# Editing a nanobody against an HPr family phosphocarrier protein

Target, from Pseudalkalibacillus caeni: MCVQSVVMEGIEVDCKLKWSLTKKVNRAFLMALVETANLYESYIVLEMDKKRVNAKSLLSVGGLVGYRGIISIHATGRDCEQAINGIETLLEKFGALE

Starting nanobody: QVQLVESGGGLVQAGGSLRLSCTASGRTDSLYSMAWFRQAPGKEREFLATVRWSSGNTYYMDSVKGRFTISRDKGKNTVYLQMDSLKPEDTAVYYCTANLGGEVIKRYWGQGTQVTVSS

Folding the sequences together gives this model.
């Protein structure tokens, strides 16, 4: 869900996605997530296992191997819709082995 | 709960076309996206294409881009997969999925429909 807000100097756009993962994430998925996030200018925060990390940092994301449950993604910036769409596509691909 | 029914599978010669349909019924008021997967014998299930329900925006894997077209009819809660220029390698069980949820999106699977492409 994307929400626009007006700030003093322009329009700031937030996009959020919550997705239920039925399979445990592995290192390959997390690497792909970091690579995907780095394609976009938006600031992207990932929440898994009650941890909030910068989705663009492999070091920050690496500790999440083995997680299953709800993933929350919050993108802020002009290209946040594109960022969320890219991450959604990855989530679709990840679910293939269920 | 939501139920997904795929149809349109069958036997077709290489170079031919098929159109798959999948209708979502039940609690569909929070439908976020629908997608197609396939699974060939002895292989892992493969994502093919998805359509965002509200916008109609689509995404395709390179392996099917240009040959397959995903579309939706919101009034019928139905997603389609038009498959053109079919190859024997496209032989698989094709699965429809629906992603639903007002706050947390969850994926639901259909039972699949067989597509067989003869050489």
């Amino acid at each position: 869900m994307c929400v626009q807000s007006v700030v003093m100097e322009g329009i700031e756009v937030d996009c959020k996605l919550k997705w239920s993962l039925t399979k445990k994430v592995n290192r390959a998925f997390l690497m792909a997530l970091v690579e995907t996030a780095n394609l976009y200018e938006s600031y992207i925060v990932l929440e898994m296992d009650k941890k909030r990390v910068n989705a663009k940092s492999l070091l920050s994301v690496g500790g999440l191997v083995g997680y299953r449950g709800i993933i929350s993604i919050h993108a802020t910036g002009r290209d946040c819709e594109q960022a969320i769409n890219g991450i959604e596509t990855l989530l679709e691909k990840f679910g293939a082995l269920e | 709960q939501v139920q997904l029914v795929e149809s349109g599978g069958g036997l077709v010669q290489a170079g031919g076309s098929l159109r798959l349909s999948c209708t979502a019924s039940g609690r569909t008021d929070s439908l976020y996206s629908m997608a197609w997967f396939r699974q060939a014998p002895g292989k892992e299930r493969e994502f093919l294409a998805t359509v965002r329900w509200s916008s109609g925006n689509t995404y395709y894997m390179d392996s099917v881009k240009g040959r397959f077209t995903i579309s939706r009819d919101k009034g019928k809660n139905t997603v389609y997969l038009q498959m053109d220029s079919l190859k024997p390698e496209d032989t698989a069980v094709y699965y429809c999925t629906a992603n639903l949820g007002g706050e947390v999106i969850k994926r639901y699977w259909g039972q699949g429909t067989q597509v067989t492409v003869s050489s």

The site combines a target strand (L17 to S20), nearby I70, and a helical stretch from N85 to A96 leading to E98. The nanobody's CDR3 reaches the strand and the helix, while CDR1, CDR2 and the framework face the helix. Numbering is sequential along each chain, not an antibody scheme.

All structures and outcomes here are computed predictions for the interface, not measurements. Each trial edits the baseline, the best nanobody so far.

## The loops facing the target helix

Trial 1. Computed against the baseline, N99L is strongly negative for binding. In CDR3, N99 rests against target W19 and hydrogen-bonds to target E92. Leucine is similar in size but cannot make that bond, which may explain why the variant has no reliable placement on the target.

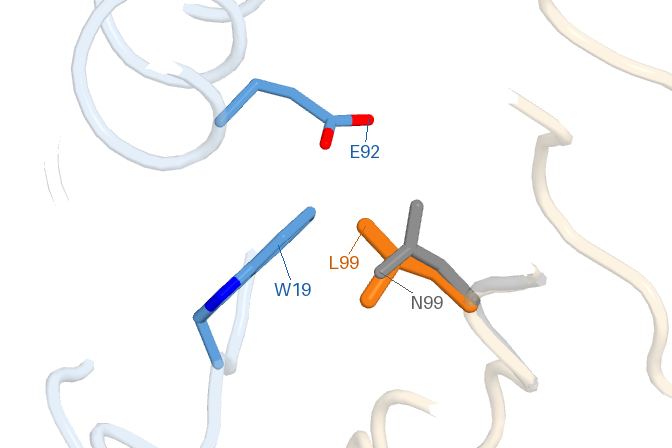
N99L overlaid on the baseline pose near W19 and E92, with the old side chain gray, the new one orange and target residues blue. Throughout, dashed lines are the polar contacts of just the one model drawn; the discussion ignores those that don't recur across predictions.

Trial 2. S33R with R107A makes predicted binding much weaker, and the model cannot settle on a complex. S33 in CDR1 only grazes target E88 and E92, whereas R107 in CDR3 forms a salt bridge with E92 and hydrogen-bonds to the backbone of E92 and G95. Alanine can do neither, and arginine at 33 adds considerable bulk. Either edit could be responsible.

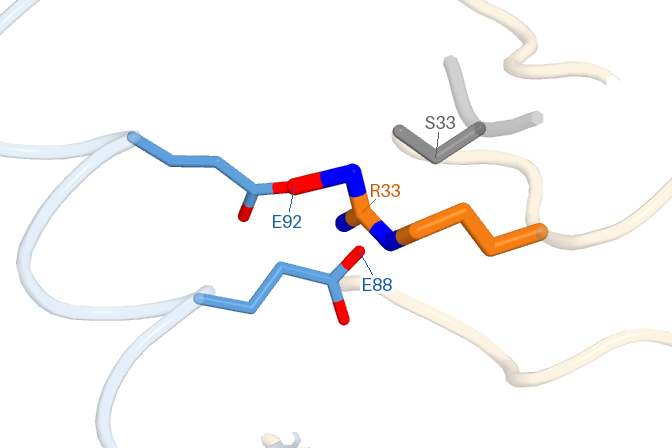
S33R beside target E88 and E92.

Trial 3. Y59F with K106F is predicted to impair binding severely. Y59 in CDR2 lies against target T89, and K106 in CDR3 just brushes target S20. The edits remove a hydroxyl and a charge, but these modest contacts do not explain why the docking becomes unreliable.

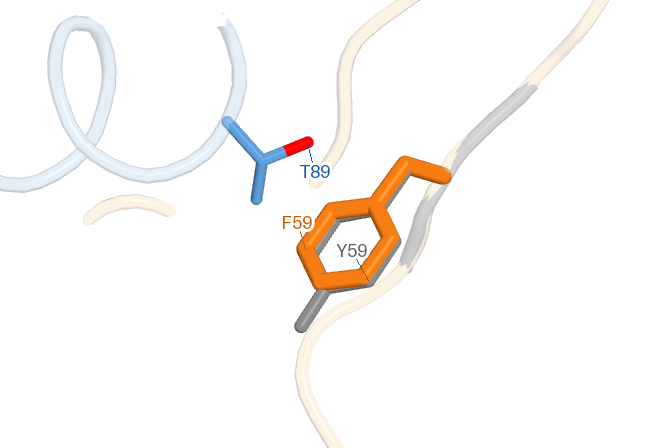
Y59F overlaid on the baseline pose near target T89.

Trial 4. Engineered into the baseline, R52F and K106I greatly loosen modelled binding, leaving the pose uncertain. R52 in CDR2 hydrogen-bonds to target N85 and pairs its charge with target E88. Phenylalanine offers neither interaction, a plausible cost, although the accompanying loss of lysine at 106 may also matter.

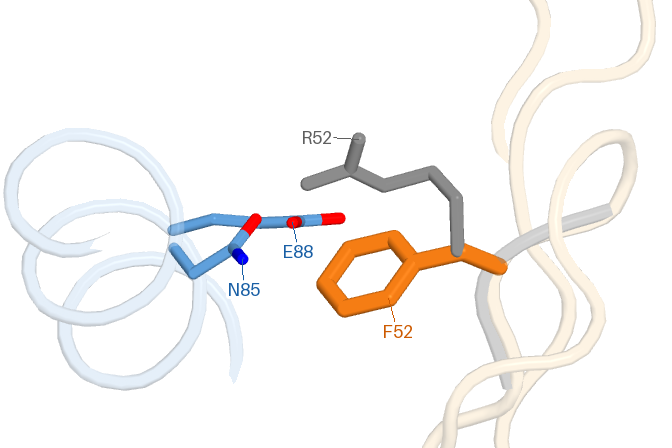
R52F overlaid on the baseline pose near target N85 and E88.

## CDR3 along the target strand

Trial 5. The computed effect of V104W, I105T and R107F on binding is strongly negative. V104 nestles among target K18, W19, S20 and I70. I105 touches target L17 and W19 and pairs its backbone with K18 and S20. Tryptophan may be too large, threonine offers less nonpolar surface, and phenylalanine removes the charge facing target E92. No dependable complex emerges to separate these possibilities.

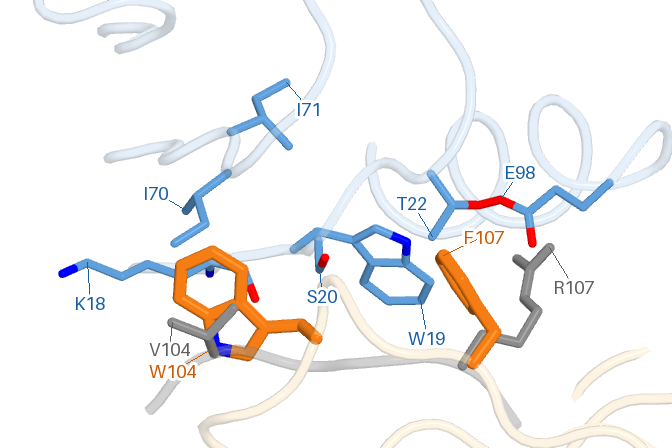
V104W and R107F overlaid on the baseline pose near target K18, W19, S20, I70 and E98.

Trial 6. N99A, G101A and E103D make predicted binding much weaker, with no convincing pose. Alanine at 99 cannot hydrogen-bond to target E92. G101 has no lasting target contact, though its flexibility may help shape CDR3. E103 forms a salt bridge with target K18, and aspartate keeps that charge on a shorter side chain.

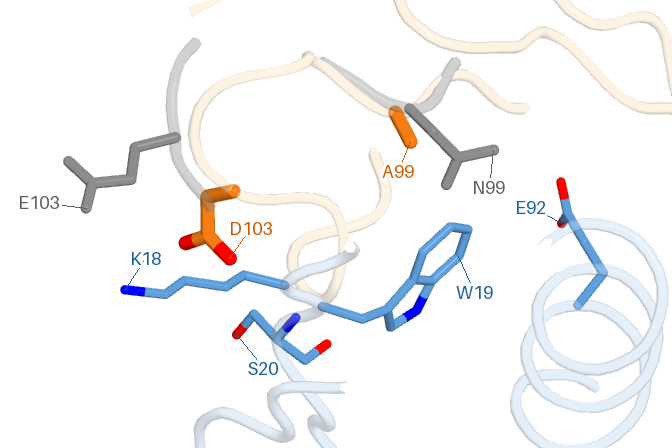
N99A and E103D overlaid on the baseline pose near target K18, W19, S20 and E92.

## Around target E88, E92 and W19

Trial 7. Y32H improves predicted binding. In CDR1, tyrosine simply leans on target E88, while histidine hydrogen-bonds to it, and the binder's R52 now packs against E88 too. A polar partner for this carboxylate plausibly accounts for the gain. Y32H enters the baseline.

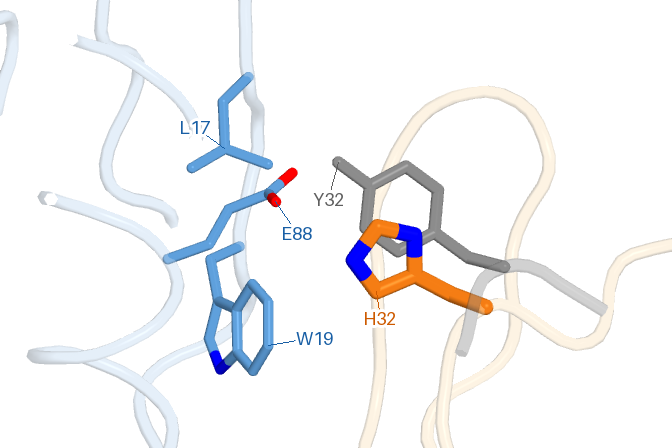
Y32H with target L17, W19 and E88.

Trial 8. Introduced together, V104R, I105F and R107V sharply loosen modelled binding, and the nanobody's position becomes uncertain. Arginine brings a long, positive side chain to the spot valine fills beside target K18. Phenylalanine adds bulk at target W19, and valine at 107 cannot reproduce arginine's hydrogen bond to the backbone of target E92. Any of these could contribute.

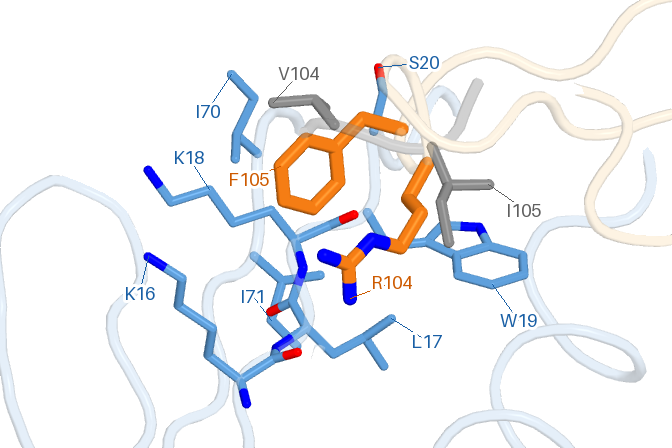
I105F and V104R overlaid on the baseline pose near target L17, K18, W19, S20 and I70.

Trial 9. Computed against the baseline, T50K is negative for binding. In CDR2, threonine touches and hydrogen-bonds to target E92. Lysine still touches E92, but forms a salt bridge with target E88 and a hydrogen bond to T89. Meanwhile, the binder loses its S33 bond to E92, its R52 packing on E88 and its Y59 packing on target K93. The long side chain seems to disturb its neighbours more than its new bonds repay.

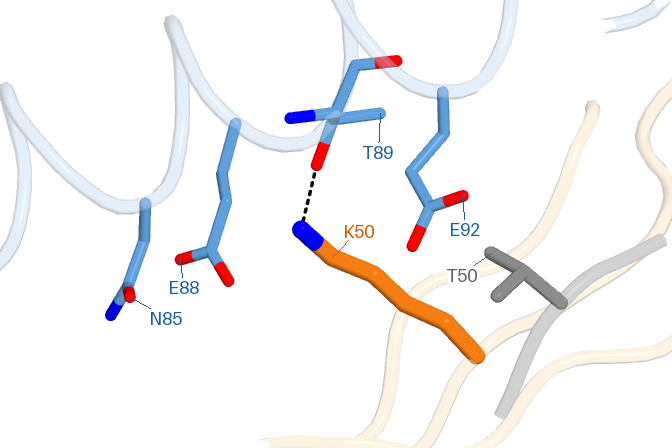
T50K among target N85, E88, T89 and E92.

Trial 10. N57T, N99I and K106T make predicted binding far weaker, without a trustworthy complex. N57 in CDR2 has no stable target contact, and K106 rests on target S20 in this baseline. Isoleucine at 99 removes the amide that bonds to target E92, echoing trial 1, though the other edits prevent a clean attribution.

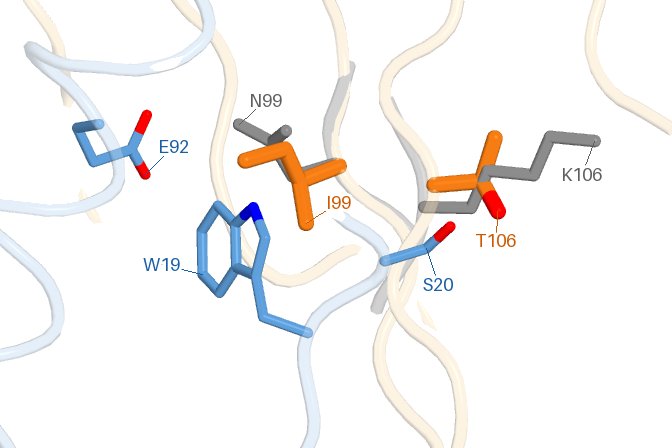
N99I and K106T overlaid on the baseline pose near target W19, S20 and E92.

Trial 11. N99W is predicted to impair binding severely, again leaving the pose unresolved. Tryptophan can donate a hydrogen bond, but its large ring is unlikely to fit as asparagine does between target W19 and E92. Together with leucine, this suggests that the position needs both compactness and polarity.

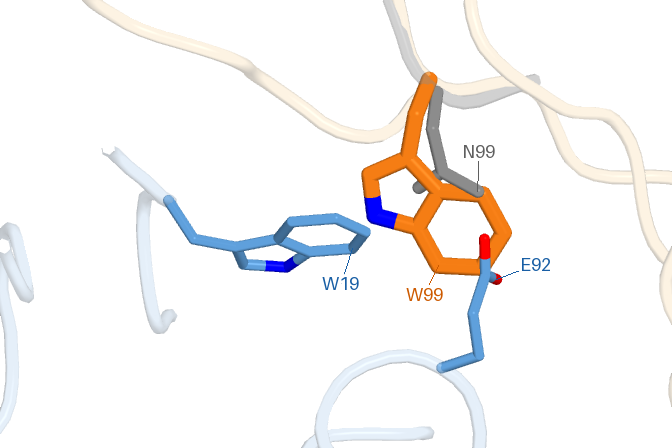
N99W overlaid on the baseline pose near target W19 and E92.

## Charge pairs at target K18 and along the helix

Trial 12. Placed in the baseline, E103M and I105D greatly loosen modelled binding, and no reliable docking is found. Methionine cannot keep the salt bridge with target K18. Aspartate retains the backbone groups that pair with the strand, but puts a charge where isoleucine meets the ring of target W19. Both substitutions look poorly matched.

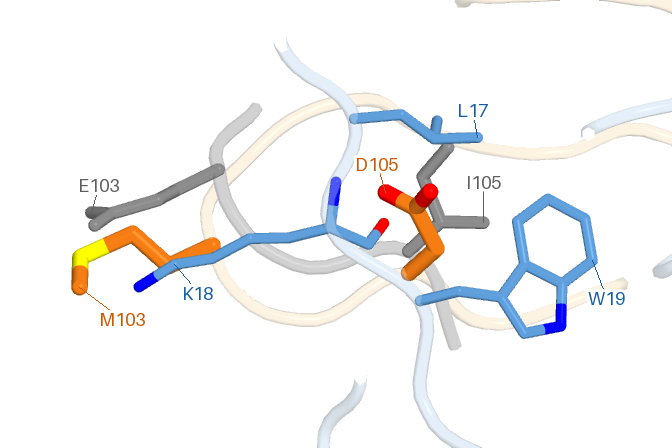
I105D and E103M beside target L17, K18 and W19.

Trial 13. The computed effect of T50V, E103D and R107K is positive for binding. Valine gives up threonine's hydrogen bond to target E92 and only skims it, and the binder's S33 loses its E92 bond too. D103 keeps the salt bridge with target K18, while K107 replaces a bond to the E92 backbone with a salt bridge to its side chain. The binder also gains packing of H32 on target E88 and I105 on target L17. No edit can take sole credit, and all three carry forward.

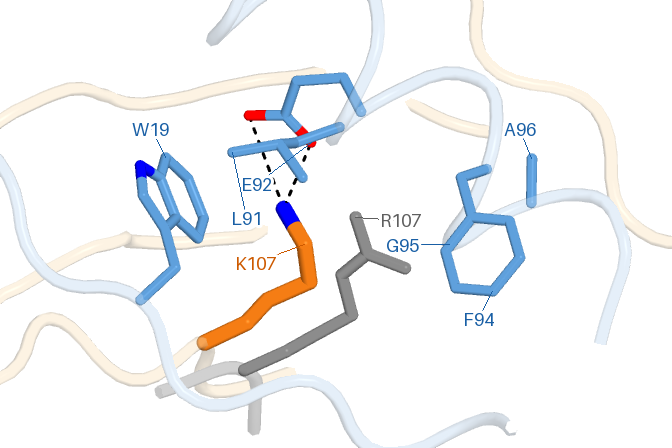
R107K with target W19, L91, E92, F94, G95 and A96.

Trial 14. S33I, Y59R and D103R make predicted binding much weaker, with no settled pose. In this baseline, S33 hydrogen-bonds to target E88, which isoleucine cannot do. Y59 lies against target T89 and K93 and hydrogen-bonds to K93. The new arginines would face target K93 and K18, so charge repulsion may contribute.

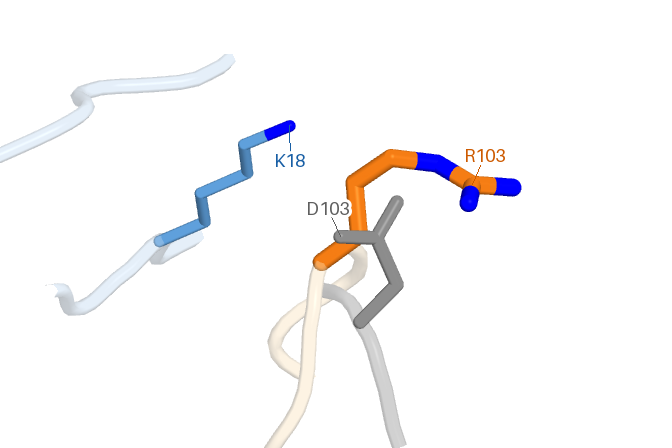
D103R overlaid on the baseline pose near target K18.

Trial 15. H32Y is predicted to make little difference to binding. Like histidine, tyrosine now both touches and hydrogen-bonds to target E88, although the binder's R52 packing on E88 and I105 packing on target L17 disappear. Unlike the starting tyrosine, this one makes the hydrogen bond, which may explain the tie. H32 stays.

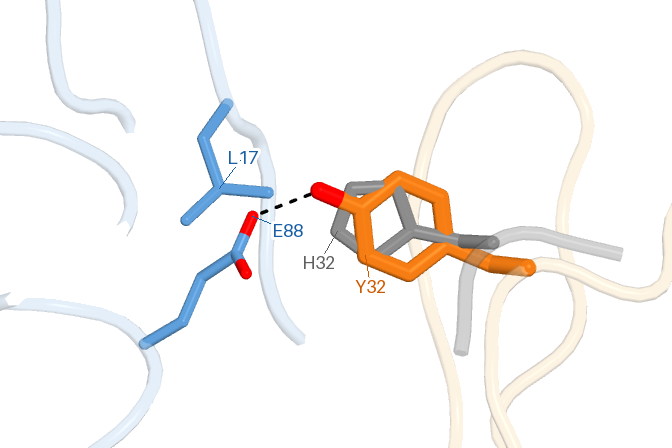
H32Y with target L17 and E88.

Trial 16. Engineered into the baseline, D103A and I105L markedly loosen modelled binding, leaving the complex in doubt. Alanine removes the charge paired with target K18. Leucine remains nonpolar, but its different branching could alter packing on target L17 and W19 or backbone pairing with the strand. The two effects cannot be separated.

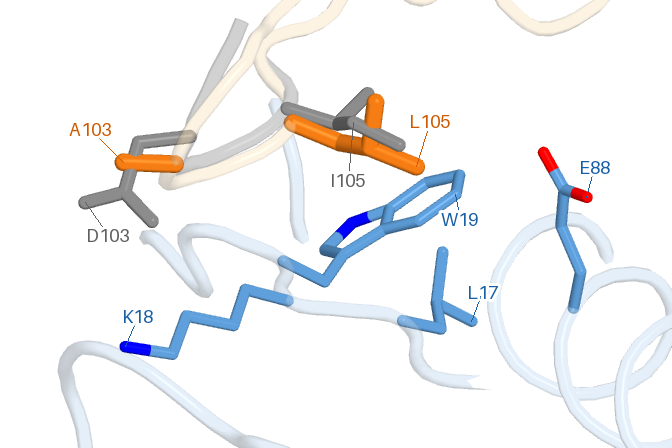
I105L and D103A with target L17, K18, W19 and E88.

## The helix from N85 to the target's tail

Trial 17. Computed against the baseline, N57D is flat for binding. Either residue only grazes target N85, so this peripheral position seems to tolerate a charge. The binder's R52 loses its packing on target E88 and its bond to T89, and Y59 loses its bond to target K93, without evident cost. N57 stays.

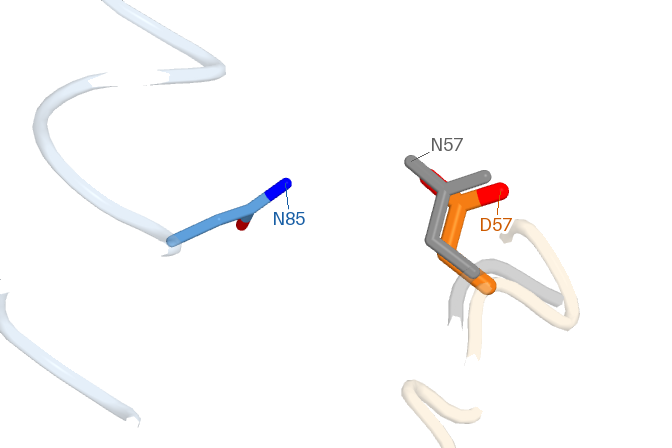
N57D near target N85.

Trial 18. H32Y with K107R makes predicted binding stronger. Y32 keeps histidine's contacts with target E88 and also reaches W19. Where lysine pairs only with target E92, arginine forms salt bridges with E92 and E98 and hydrogen-bonds to the L91 backbone. In the framework, F37 gains contact with target G95, and R45 meets target A96 and the E98 backbone. The binder gives up R52's bonds to target N85 and T89, and Y59's to K93.

Because H32Y alone is neutral, the gain points to K107R, at least alongside Y32. Arginine's broad guanidinium group can plausibly serve several acceptors at once. Both edits carry forward.

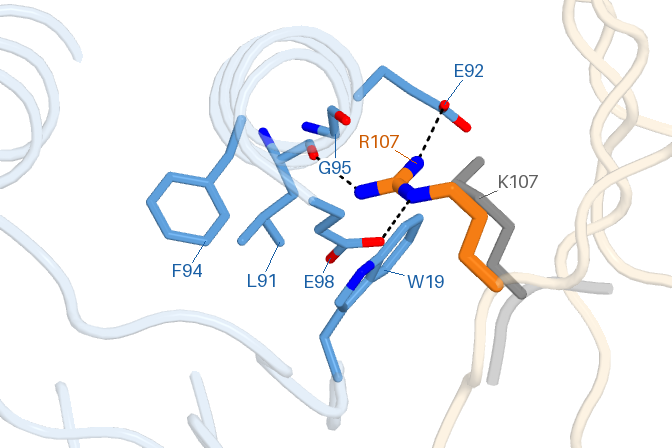
K107R with target W19, L91, E92, F94, G95 and E98.

Trial 19. S33R with D103Y is predicted to impair binding severely. Serine hydrogen-bonds to target E92, whereas arginine packs against target W19, E88 and E92, forms salt bridges with both glutamates and bonds to the E88 backbone. Y103 merely rests on target K18, forfeiting the salt bridge. The binder's I105 gains target L17, but F37 and R45 lose target A96, and R45 loses the E98 backbone. The lost charge pair, a framework displaced by R33, or both may outweigh the new contacts.

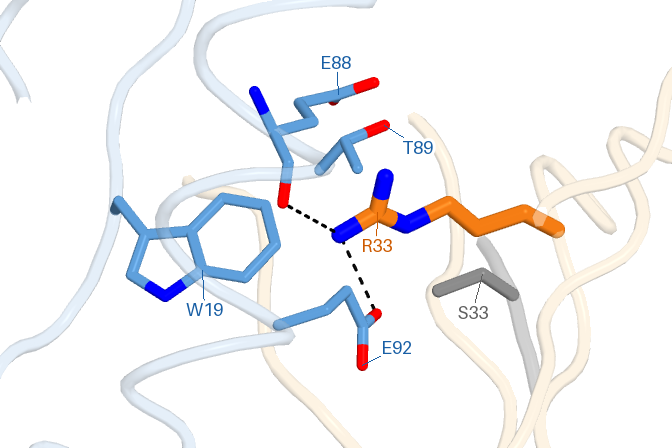
S33R among target W19, E88, T89 and E92.

## The resulting interface

The best design comes from trial 18: QVQLVESGGGLVQAGGSLRLSCTASGRTDSLYSMAWFRQAPGKEREFLAVVRWSSGNTYYMDSVKGRFTISRDKGKNTVYLQMDSLKPEDTAVYYCTANLGGDVIKRYWGQGTQVTVSS

It differs from the start only by T50V and E103D, since positions 32 and 107 return to their original residues. Its modelled interface is confident, and its predicted binding is far better than the starting nanobody's.

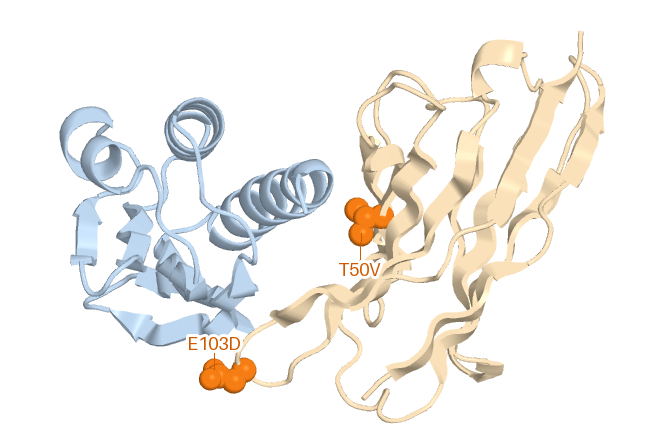
The final complex, with the target pale blue, the binder pale orange and side chains that differ from the start as orange spheres.

## What this target wants

Along the target strand, the predictions favor an acidic binder residue at 103 for K18, with compact, nonpolar V104 and I105 packing around W19 and the backbone of 105 pairing with the strand. These preferences rest on combined edits. The evidence is more direct for N99, whose small amide fits between target W19 and E92.

On the acidic helix, they favor R107 for target E92 and E98, R52 for target E88, and a tyrosine or histidine at 32 that hydrogen-bonds to E88. Small residues suit 33 and 50, serine and valine in the best design. Binder Y59 and framework F37, R45, F47, M61 and W109 cover the remaining surface from target T89 onward.

The predictions argue against leucine or tryptophan at 99 and lysine at 50, and more tentatively against bulk at 33 or losing the charges at 52, 103 and 107. A new salt bridge is no assurance of a gain when neighbouring contacts are lost.